Researcher: The surface our nanobody covers is an acidic stretch of helix, strand and loop on a glyoxalase-like domain-containing protein from Lachnospiraceae.

The target sequence is MYEYEEECLEVFLKKQAQILGRVEFTTKEEADAFLSDCMACVCENLEEVREYLEEAGMDAYGMSDTELLSQSELFALSGGRFLVVEG

The starting nanobody is QVQLVESGGGLVQAGGSLRLSCAASGSTISTNYNGWYRQAPGKQRELVATISPKGKLYYADSVKGRFTISRDNAKNTVYLQMNSLKPEDTAVYYCRHRERIGVYAEHYWGQGTQVTVSS

Modelled complex:
């Protein structure tokens, strides 16, 4: 049983180069372990993303919506949600 | 269960000051994200100020230099000191608290406290 939803693992495995610079992980077990170790967070909308990134010490309130959506830490999920991974 | 109780609102003349309080129970203010939002009649709710667990502060441009967010860990309470109040500050002010639960966050709102600034 994974800590993260199947969708989170699938999206991260597909797009991990976005934050890692290369493909390091190939299995859901590896992805789940990595995301758990990073304490990656699922946010329900962009406002939650801002709050999370500010809590982590980034200047998210200084970014426009467009700038925020382009951040390498963000992985889009269904339903307007985001997986946020700190690198 | 988490509860947030705002107080300190009221009617004040332009140029005056008010201090809002948000007392929390069921969750710890000092280790979580807290903020103040406001909603004027006919407008969307807007962010006013935040304080992060690490103490990083944010203020909306419209209130910078006039409002100060702070917290008192012993009282588990967040404050908003509002100085040099303007009629444009008239709104219901809401306390917001973010708490991490598993891989998600839970968010809590207070009931709101009315602030009315007359000219």
């Amino acid at each position: 049983m994974y800590e993260y939803e199947e969708e989170c693992l699938e999206v991260f495995l597909k797009k991990q180069a976005q934050i890692l610079g290369r493909v390091e992980f190939t299995t859901k077990e590896e992805a789940d372990a990595f995301l758990s170790d990073c304490m990656a967070c699922v946010c329900e909308n962009l406002e939650e993303v801002r709050e999370y990134l500010e809590e982590a010490g980034m200047d998210a309130y200084g970014m426009s919506d467009t700038e925020l959506l382009s951040q390498s830490e963000l992985f889009a999920l269904s339903g307007g949600r985001f997986l946020v991974v700190e690198g | 269960q988490v509860q947030l109780v705002e107080s300190g609102g009221g009617l004040v003349q332009a140029g005056g000051s008010l201090r809002l309080s948000c007392a929390a129970s069921g969750s710890t203010i000092s280790t979580n994200y807290n903020g103040w939002y406001r909603q004027a009649p006919g407008k969307q709710r807007e962010l006013v100020a935040t304080i992060s667990p690490k103490g990083k502060l944010y203020y909306a441009d419209s209130v910078k230099g006039r409002f100060t967010i702070s917290r008192d860990n012993a009282k588990n309470t967040v404050y908003l000191q509002m100085n040099s109040l303007k009629p444009e500050d008239t709104a219901v002010y809401y306390c917001r608290h973010r708490e991490r639960i598993g891989v998600y966050a839970e968010h809590y709102w207070g009931q709101g406290t009315q602030v009315t600034v007359s000219s």

Modeller: Every structure and outcome here is a computed prediction, and none comes from an assay. Numbering is sequential along each chain, not by an antibody scheme, and replacements are always in the binder. Each round is compared with the reference, the best design so far. That is initially the starting nanobody, which has no reliable placement on the target.

Researcher: Does Y58R/R100K/Y104D, in CDR2 and CDR3, raise, lower or preserve predicted binding?

Modeller: It lowers it. The replacements exchange aromatic rings for charges and an arginine for a lysine. Neither design has a dependable pose, so contacts cannot explain the drop.

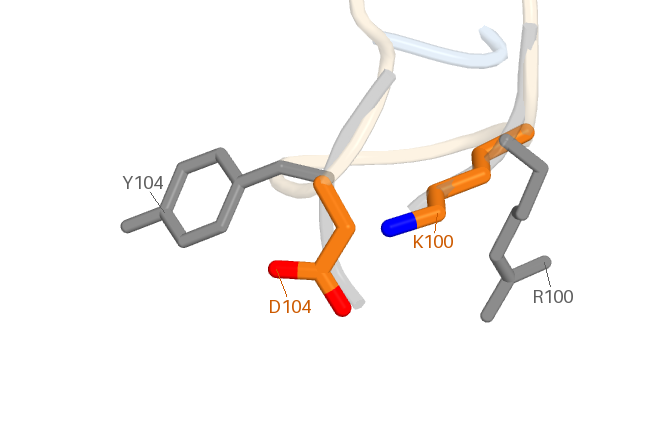
R100K and Y104D, with the old binder overlaid on the new pose and no target residue near enough to draw; close-ups show old side chains in gray, new ones in orange and target residues in blue. Here and below, any dashes link polar atoms that lie close in one sampled model; only those that persist from model to model count as bonds in the text.

Researcher: Is Y58R/R100E/V103D predicted to bind more strongly than the reference?

Modeller: No, more weakly. The pose remains uncertain. New carboxylates in CDR3 may be repelled by this acidic target, though no replacement is isolated here.

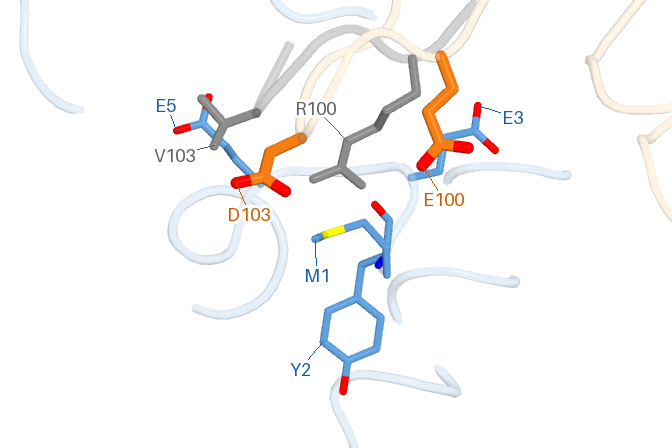
V103D and R100E near target M1, Y2, E3 and E5, with the old binder overlaid on the new pose.

Researcher: What is the verdict on Y104D alone?

Modeller: Detrimental, by prediction. There is still no trustworthy pose, but giving up this CDR3 ring for a negative charge is costly by itself. Lost contact area and repulsion are both plausible causes.

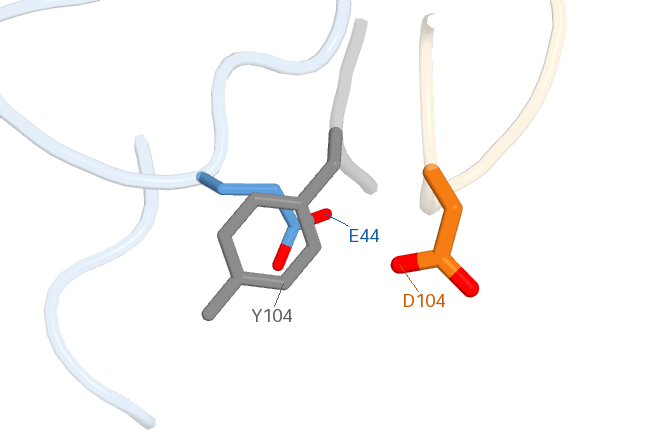
Y104D near target E44, with the old binder overlaid on the new pose.

Researcher: Can P53K/V103M be regarded as beneficial for engaging the target?

Modeller: No, it is predicted to be detrimental. CDR2 loses a rigid proline and CDR3 gains a longer hydrophobic side chain. With the placement unresolved, the cause stays open.

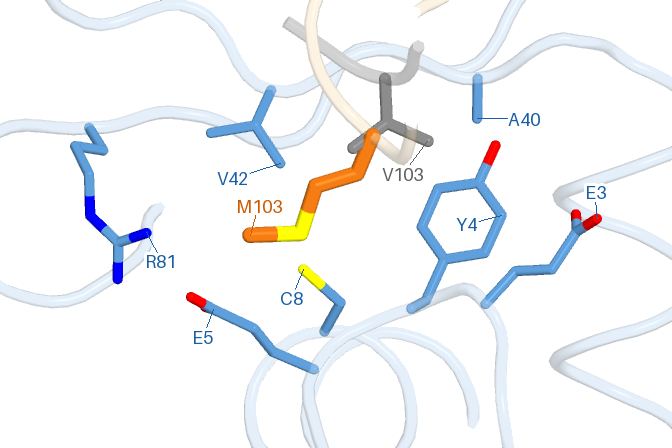
V103M among target E3, Y4, E5, A40 and V42.

Researcher: Does A105Y in CDR3 raise, lower or preserve modelled binding?

Modeller: It raises it. A credible pose now appears, with the binder's Y105 against target C41 in a strand and Y52 in a helix. The ring probably covers a nonpolar patch that alanine is too short to reach. This design becomes the reference.

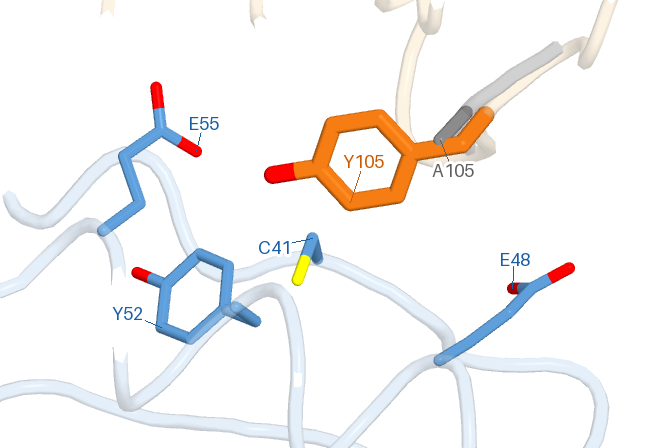
A105Y with target C41, E48, Y52 and E55.

Researcher: Is K56R/Y58H, in CDR2, a stronger binder in the predictions?

Modeller: Yes, much stronger. The binder's K56 forms a salt bridge with target E54, hydrogen-bonds to its backbone and touches target G57, whereas R56 keeps only the salt bridge. H58 rests on target Y61, as the tyrosine does.

Elsewhere, binder Y33 meets target E51, framework Y37 hydrogen-bonds to target E47, and binder Y105 reaches target E48. Binder S52 loses its packing with target E55, and binder Y104 lets go of target E44 and R81. The gain may come from a better overall seating along the helix, since the local contacts do not explain it. Neither replacement can be credited alone, and both go into the reference.

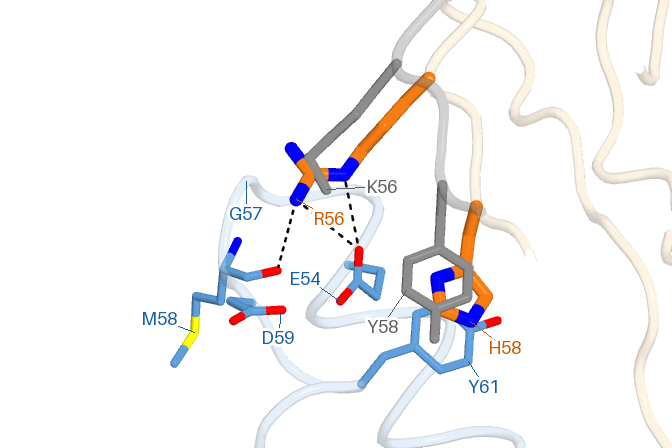
K56R and Y58H with target E54, G57, M58, D59 and Y61.

Researcher: And the verdict on K54Y, also in CDR2?

Modeller: Detrimental in the model. The binder's K54 only grazes target E55, while tyrosine sits against it, and binder Y33 gains a hydrogen bond to target Y61. Those added contacts do not account for a decline. Perhaps a positive charge near this acidic helix is worth more than a ring.

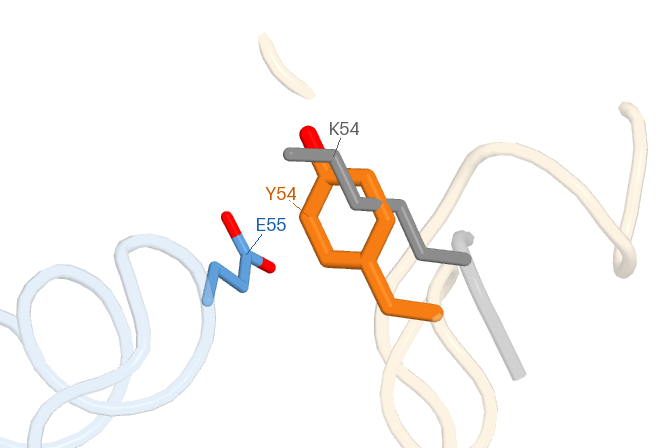
K54Y beside target E55.

Researcher: Can H58S/R96S/R100T be considered beneficial?

Modeller: No, it is predicted to be severely detrimental. In the reference, binder H58 lies against target Y61, and binder R96 forms a salt bridge with target E51. Binder R100 touches target M39 and hydrogen-bonds to the backbone of M39 and A40. The variant has no reliable pose. Short, neutral side chains probably lack the reach and charge for these jobs, though their shares of the loss cannot be separated.

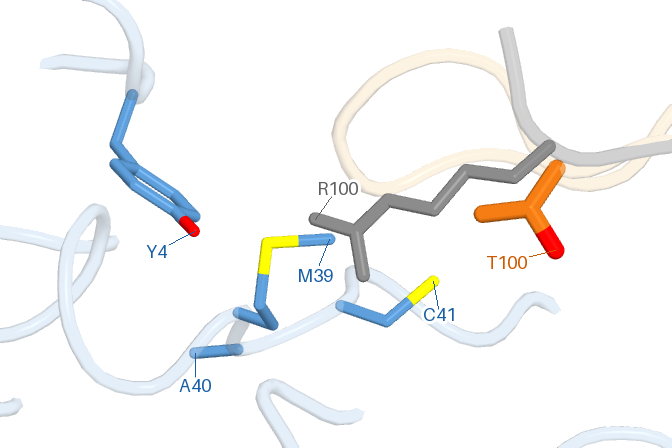
R100T near target Y4, M39, A40 and C41, with the variant overlaid on the earlier design's pose.

Researcher: Does V103N in CDR3 raise, lower or preserve predicted binding?

Modeller: It lowers it. The binder's valine nestles against target E3 and Y4, while its backbone hydrogen-bonds to that of target V42. Asparagine keeps the backbone bond and the Y4 contact, and adds hydrogen bonds to Y4 and the E3 backbone. A polar group must shed water to make such bonds, so they may not repay the loss of valine's nonpolar fit.

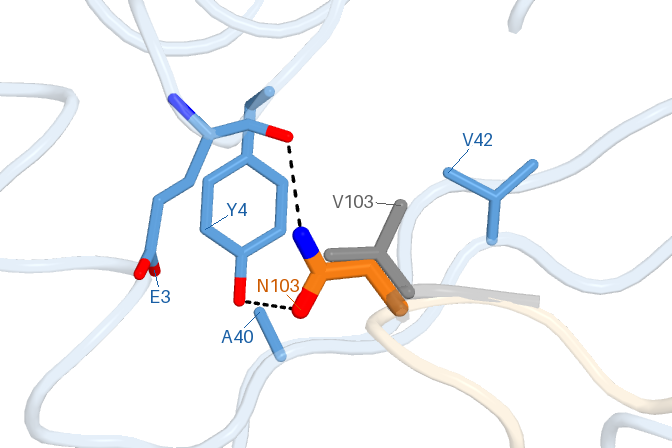
V103N with target E3, Y4, A40 and V42.

Researcher: Is the Y105W variant expected to be stronger than the reference?

Modeller: No, far weaker. The binder's Y105 fits against target C41 and E48, but with tryptophan the pose becomes unreliable. Since alanine also fares worse, the site seems to need a ring of suitable size and shape, and the indole may be too bulky.

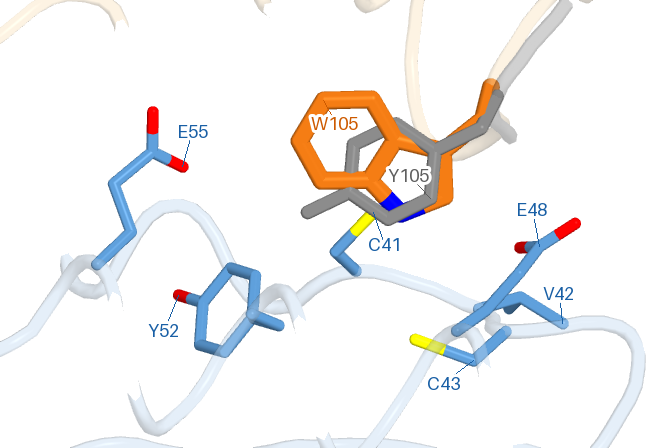
Y105W with target C41, V42, C43, E48, Y52 and E55.

Researcher: What is the verdict on Y33A/K54Y, in CDR1 and CDR2?

Modeller: Predicted to be detrimental. The binder's Y33 contacts target E51 and E55, and alanine keeps only E55. Binder position 54 merely brushes target E55 with either side chain. Binder R56 draws closer to target E54, adding packing and a hydrogen bond to its backbone, and binder Y104 meets target E44. However, binder Y37 loses its hydrogen bond to target E47, and binder Y105 leaves target E48. K54Y is unfavorable alone, so this round says little about Y33A.

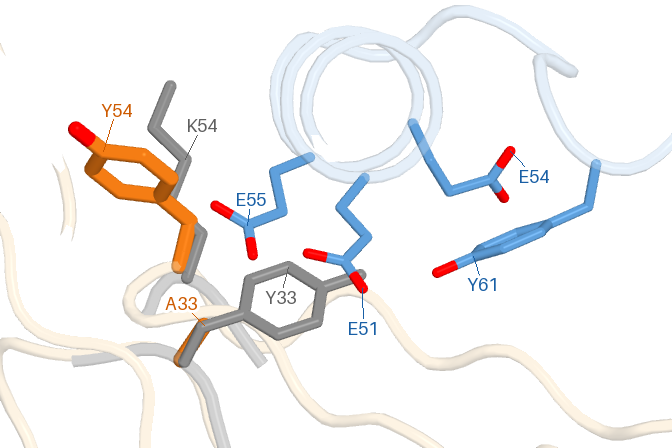
Y33A and K54Y with target E51, E54, E55 and Y61.

Researcher: Can R98N in CDR3 be regarded as beneficial?

Modeller: No, its predicted effect is strongly detrimental. The binder's R98 lies along target E51 and forms salt bridges with E51 and E55, about a helical turn apart. With asparagine, no dependable pose remains. This single replacement suggests that a long, positive side chain spanning those glutamates anchors the interface.

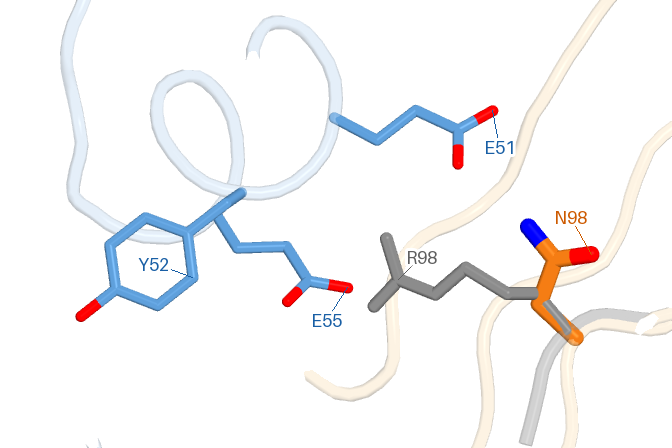
R98N near target E51, Y52 and E55, with the variant overlaid on the earlier design's pose.

Researcher: Does R56G/R98D raise, lower or preserve computed binding?

Modeller: It lowers it sharply, and the placement becomes uncertain. Glycine cannot make binder R56's salt bridge with target E54, and aspartate would face target E51 and E55 with like charge. Losing R98 is already very costly, so the effect of R56G is unknown.

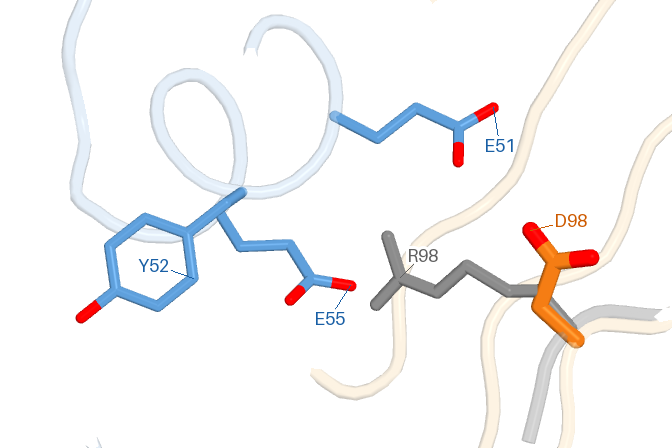
R98D near target E51, Y52 and E55, with the variant overlaid on the earlier design's pose.

Researcher: Is Y104P/Y105H a stronger binder by prediction?

Modeller: No, a much weaker one, without a credible pose. In the reference, binder Y104 hydrogen-bonds to target E5 and leans on target V42, while binder Y105 covers target C41 and E48. Proline removes a ring and hydroxyl and may bend CDR3, and histidine offers a smaller, more polar ring. Either could be responsible.

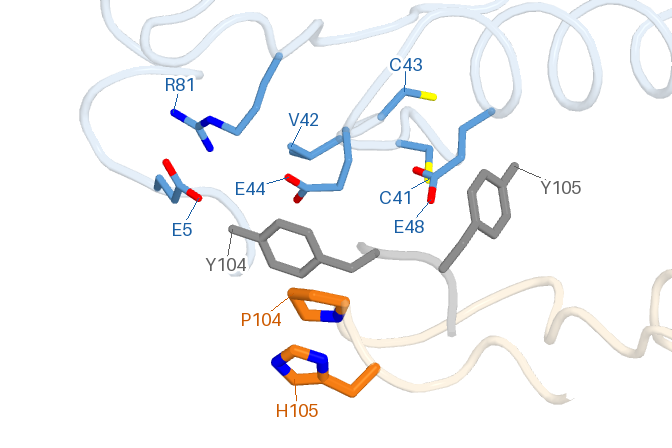
Y104P and Y105H near target E5, C41, V42, E44 and E48, with the variant overlaid on the earlier design's pose.

Researcher: The verdict on Y33A/S52N/I101V, across the three CDRs?

Modeller: Highly beneficial, as predicted. The binder's Y33 contacts target E51 and E55, while A33 only skims E55. Binder N52 settles against target E55, which serine scarcely reaches, and binder K54 gains a hydrogen bond to the E55 backbone. Binder H107 loses its packing against target E48, and neither isoleucine nor valine at binder position 101 touches the target consistently.

Removing the ring may give CDR2 room to close on the helix, but no round isolates any of these replacements. All three enter the reference.

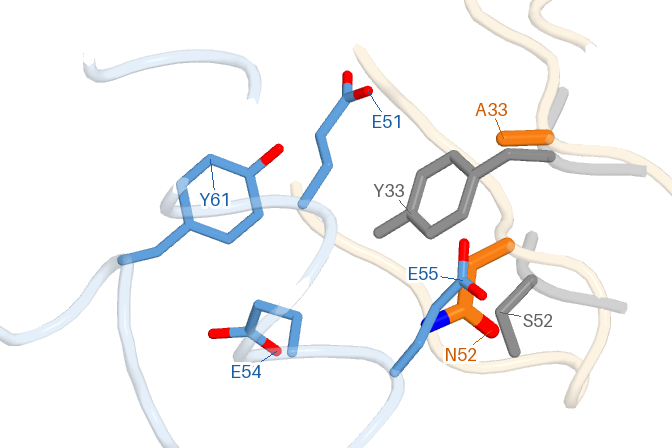
Y33A and S52N with target E51, E54, E55 and Y61.

Researcher: Can R96D/R100T, in CDR3, be counted as beneficial?

Modeller: No, it is predicted to be very detrimental, and the pose is no longer trustworthy. Binder R96's salt bridge with target E51 would give way to repulsion. Threonine probably cannot reach the target's M39 and A40 backbone or C41 as binder R100 does. These arginines again change together, so their separate importance is unresolved.

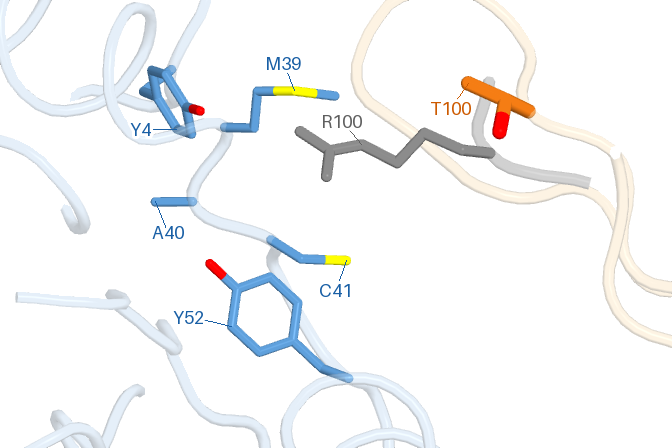
R100T near target Y4, M39, A40, C41 and Y52, with the variant overlaid on the earlier design's pose.

Researcher: Does A33Y/R56K/H58R raise, lower or preserve predicted binding?

Modeller: It lowers it greatly. Binder Y33 presses on target E55, which alanine only skims. Binder R56 lies against target E54 and forms a salt bridge with it, whereas K56 hardly reaches it. Binder R58 takes over that salt bridge and keeps histidine's contact with target Y61.

Binder Y104 gains target E44 and a hydrogen bond to R81. Binder Y105 moves from target E48 to Y52, and binder Y37 loses target E47 altogether. This resembles the arrangement before K56R/Y58H, suggesting a less favorable seating, though no single replacement can be blamed.

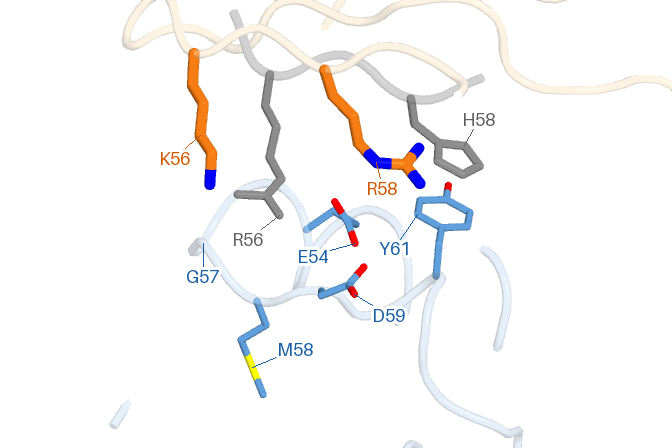
R56K and H58R with target E54, G57, M58, D59 and Y61.

Researcher: Which design is best overall?

Modeller: The one carrying Y33A/S52N/K56R/Y58H/I101V/A105Y. It has a confidently modelled interface and is predicted to bind far better than the start.

Its sequence is QVQLVESGGGLVQAGGSLRLSCAASGSTISTNANGWYRQAPGKQRELVATINPKGRLHYADSVKGRFTISRDNAKNTVYLQMNSLKPEDTAVYYCRHRERVGVYYEHYWGQGTQVTVSS

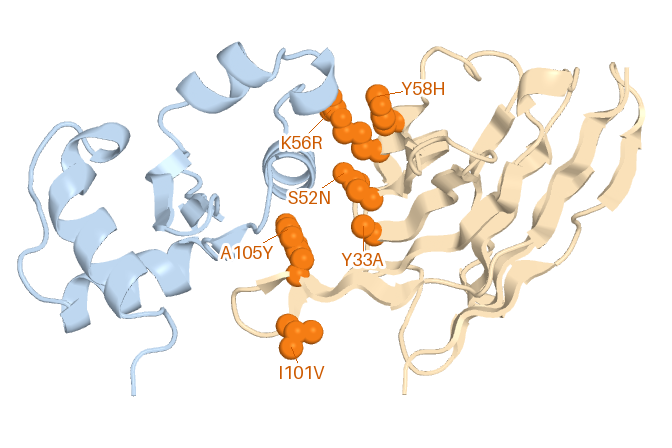
The whole final complex, with the target in pale blue, the binder in pale orange and the side chains that differ from the start as orange spheres.

Researcher: What does this target want from a binder?

Modeller: The predictions favor long, positive side chains along the acidic helix. The clearest case is binder R98, spanning target E51 and E55, with binder R96 at target E51 and binder R56 at target E54. Binder K54 bonds to the target's E55 backbone, and binder N52 and P53 lie against that glutamate. A small side chain at binder position 33 accompanies this fit, though its own contribution is unproven.

Along the target's strand and loops, they favor binder Y105 against C41 and E48, a compact nonpolar binder V103 beside E3 and Y4, and binder Y104 at E5 and V42. Binder R100 reaches the target's M39 and A40 backbone. Around this core, binder H58 and framework L47 meet target Y61, while binder Y37 and H107 hydrogen-bond to target E47 and E48 respectively.

They disfavor new acidic residues in CDR3 and the loss of its arginines, as well as tryptophan at binder position 105, asparagine at 103 and tyrosine at 54. Extra contacts alone do not guarantee better predicted binding when they cost a well-placed charge or a close nonpolar fit.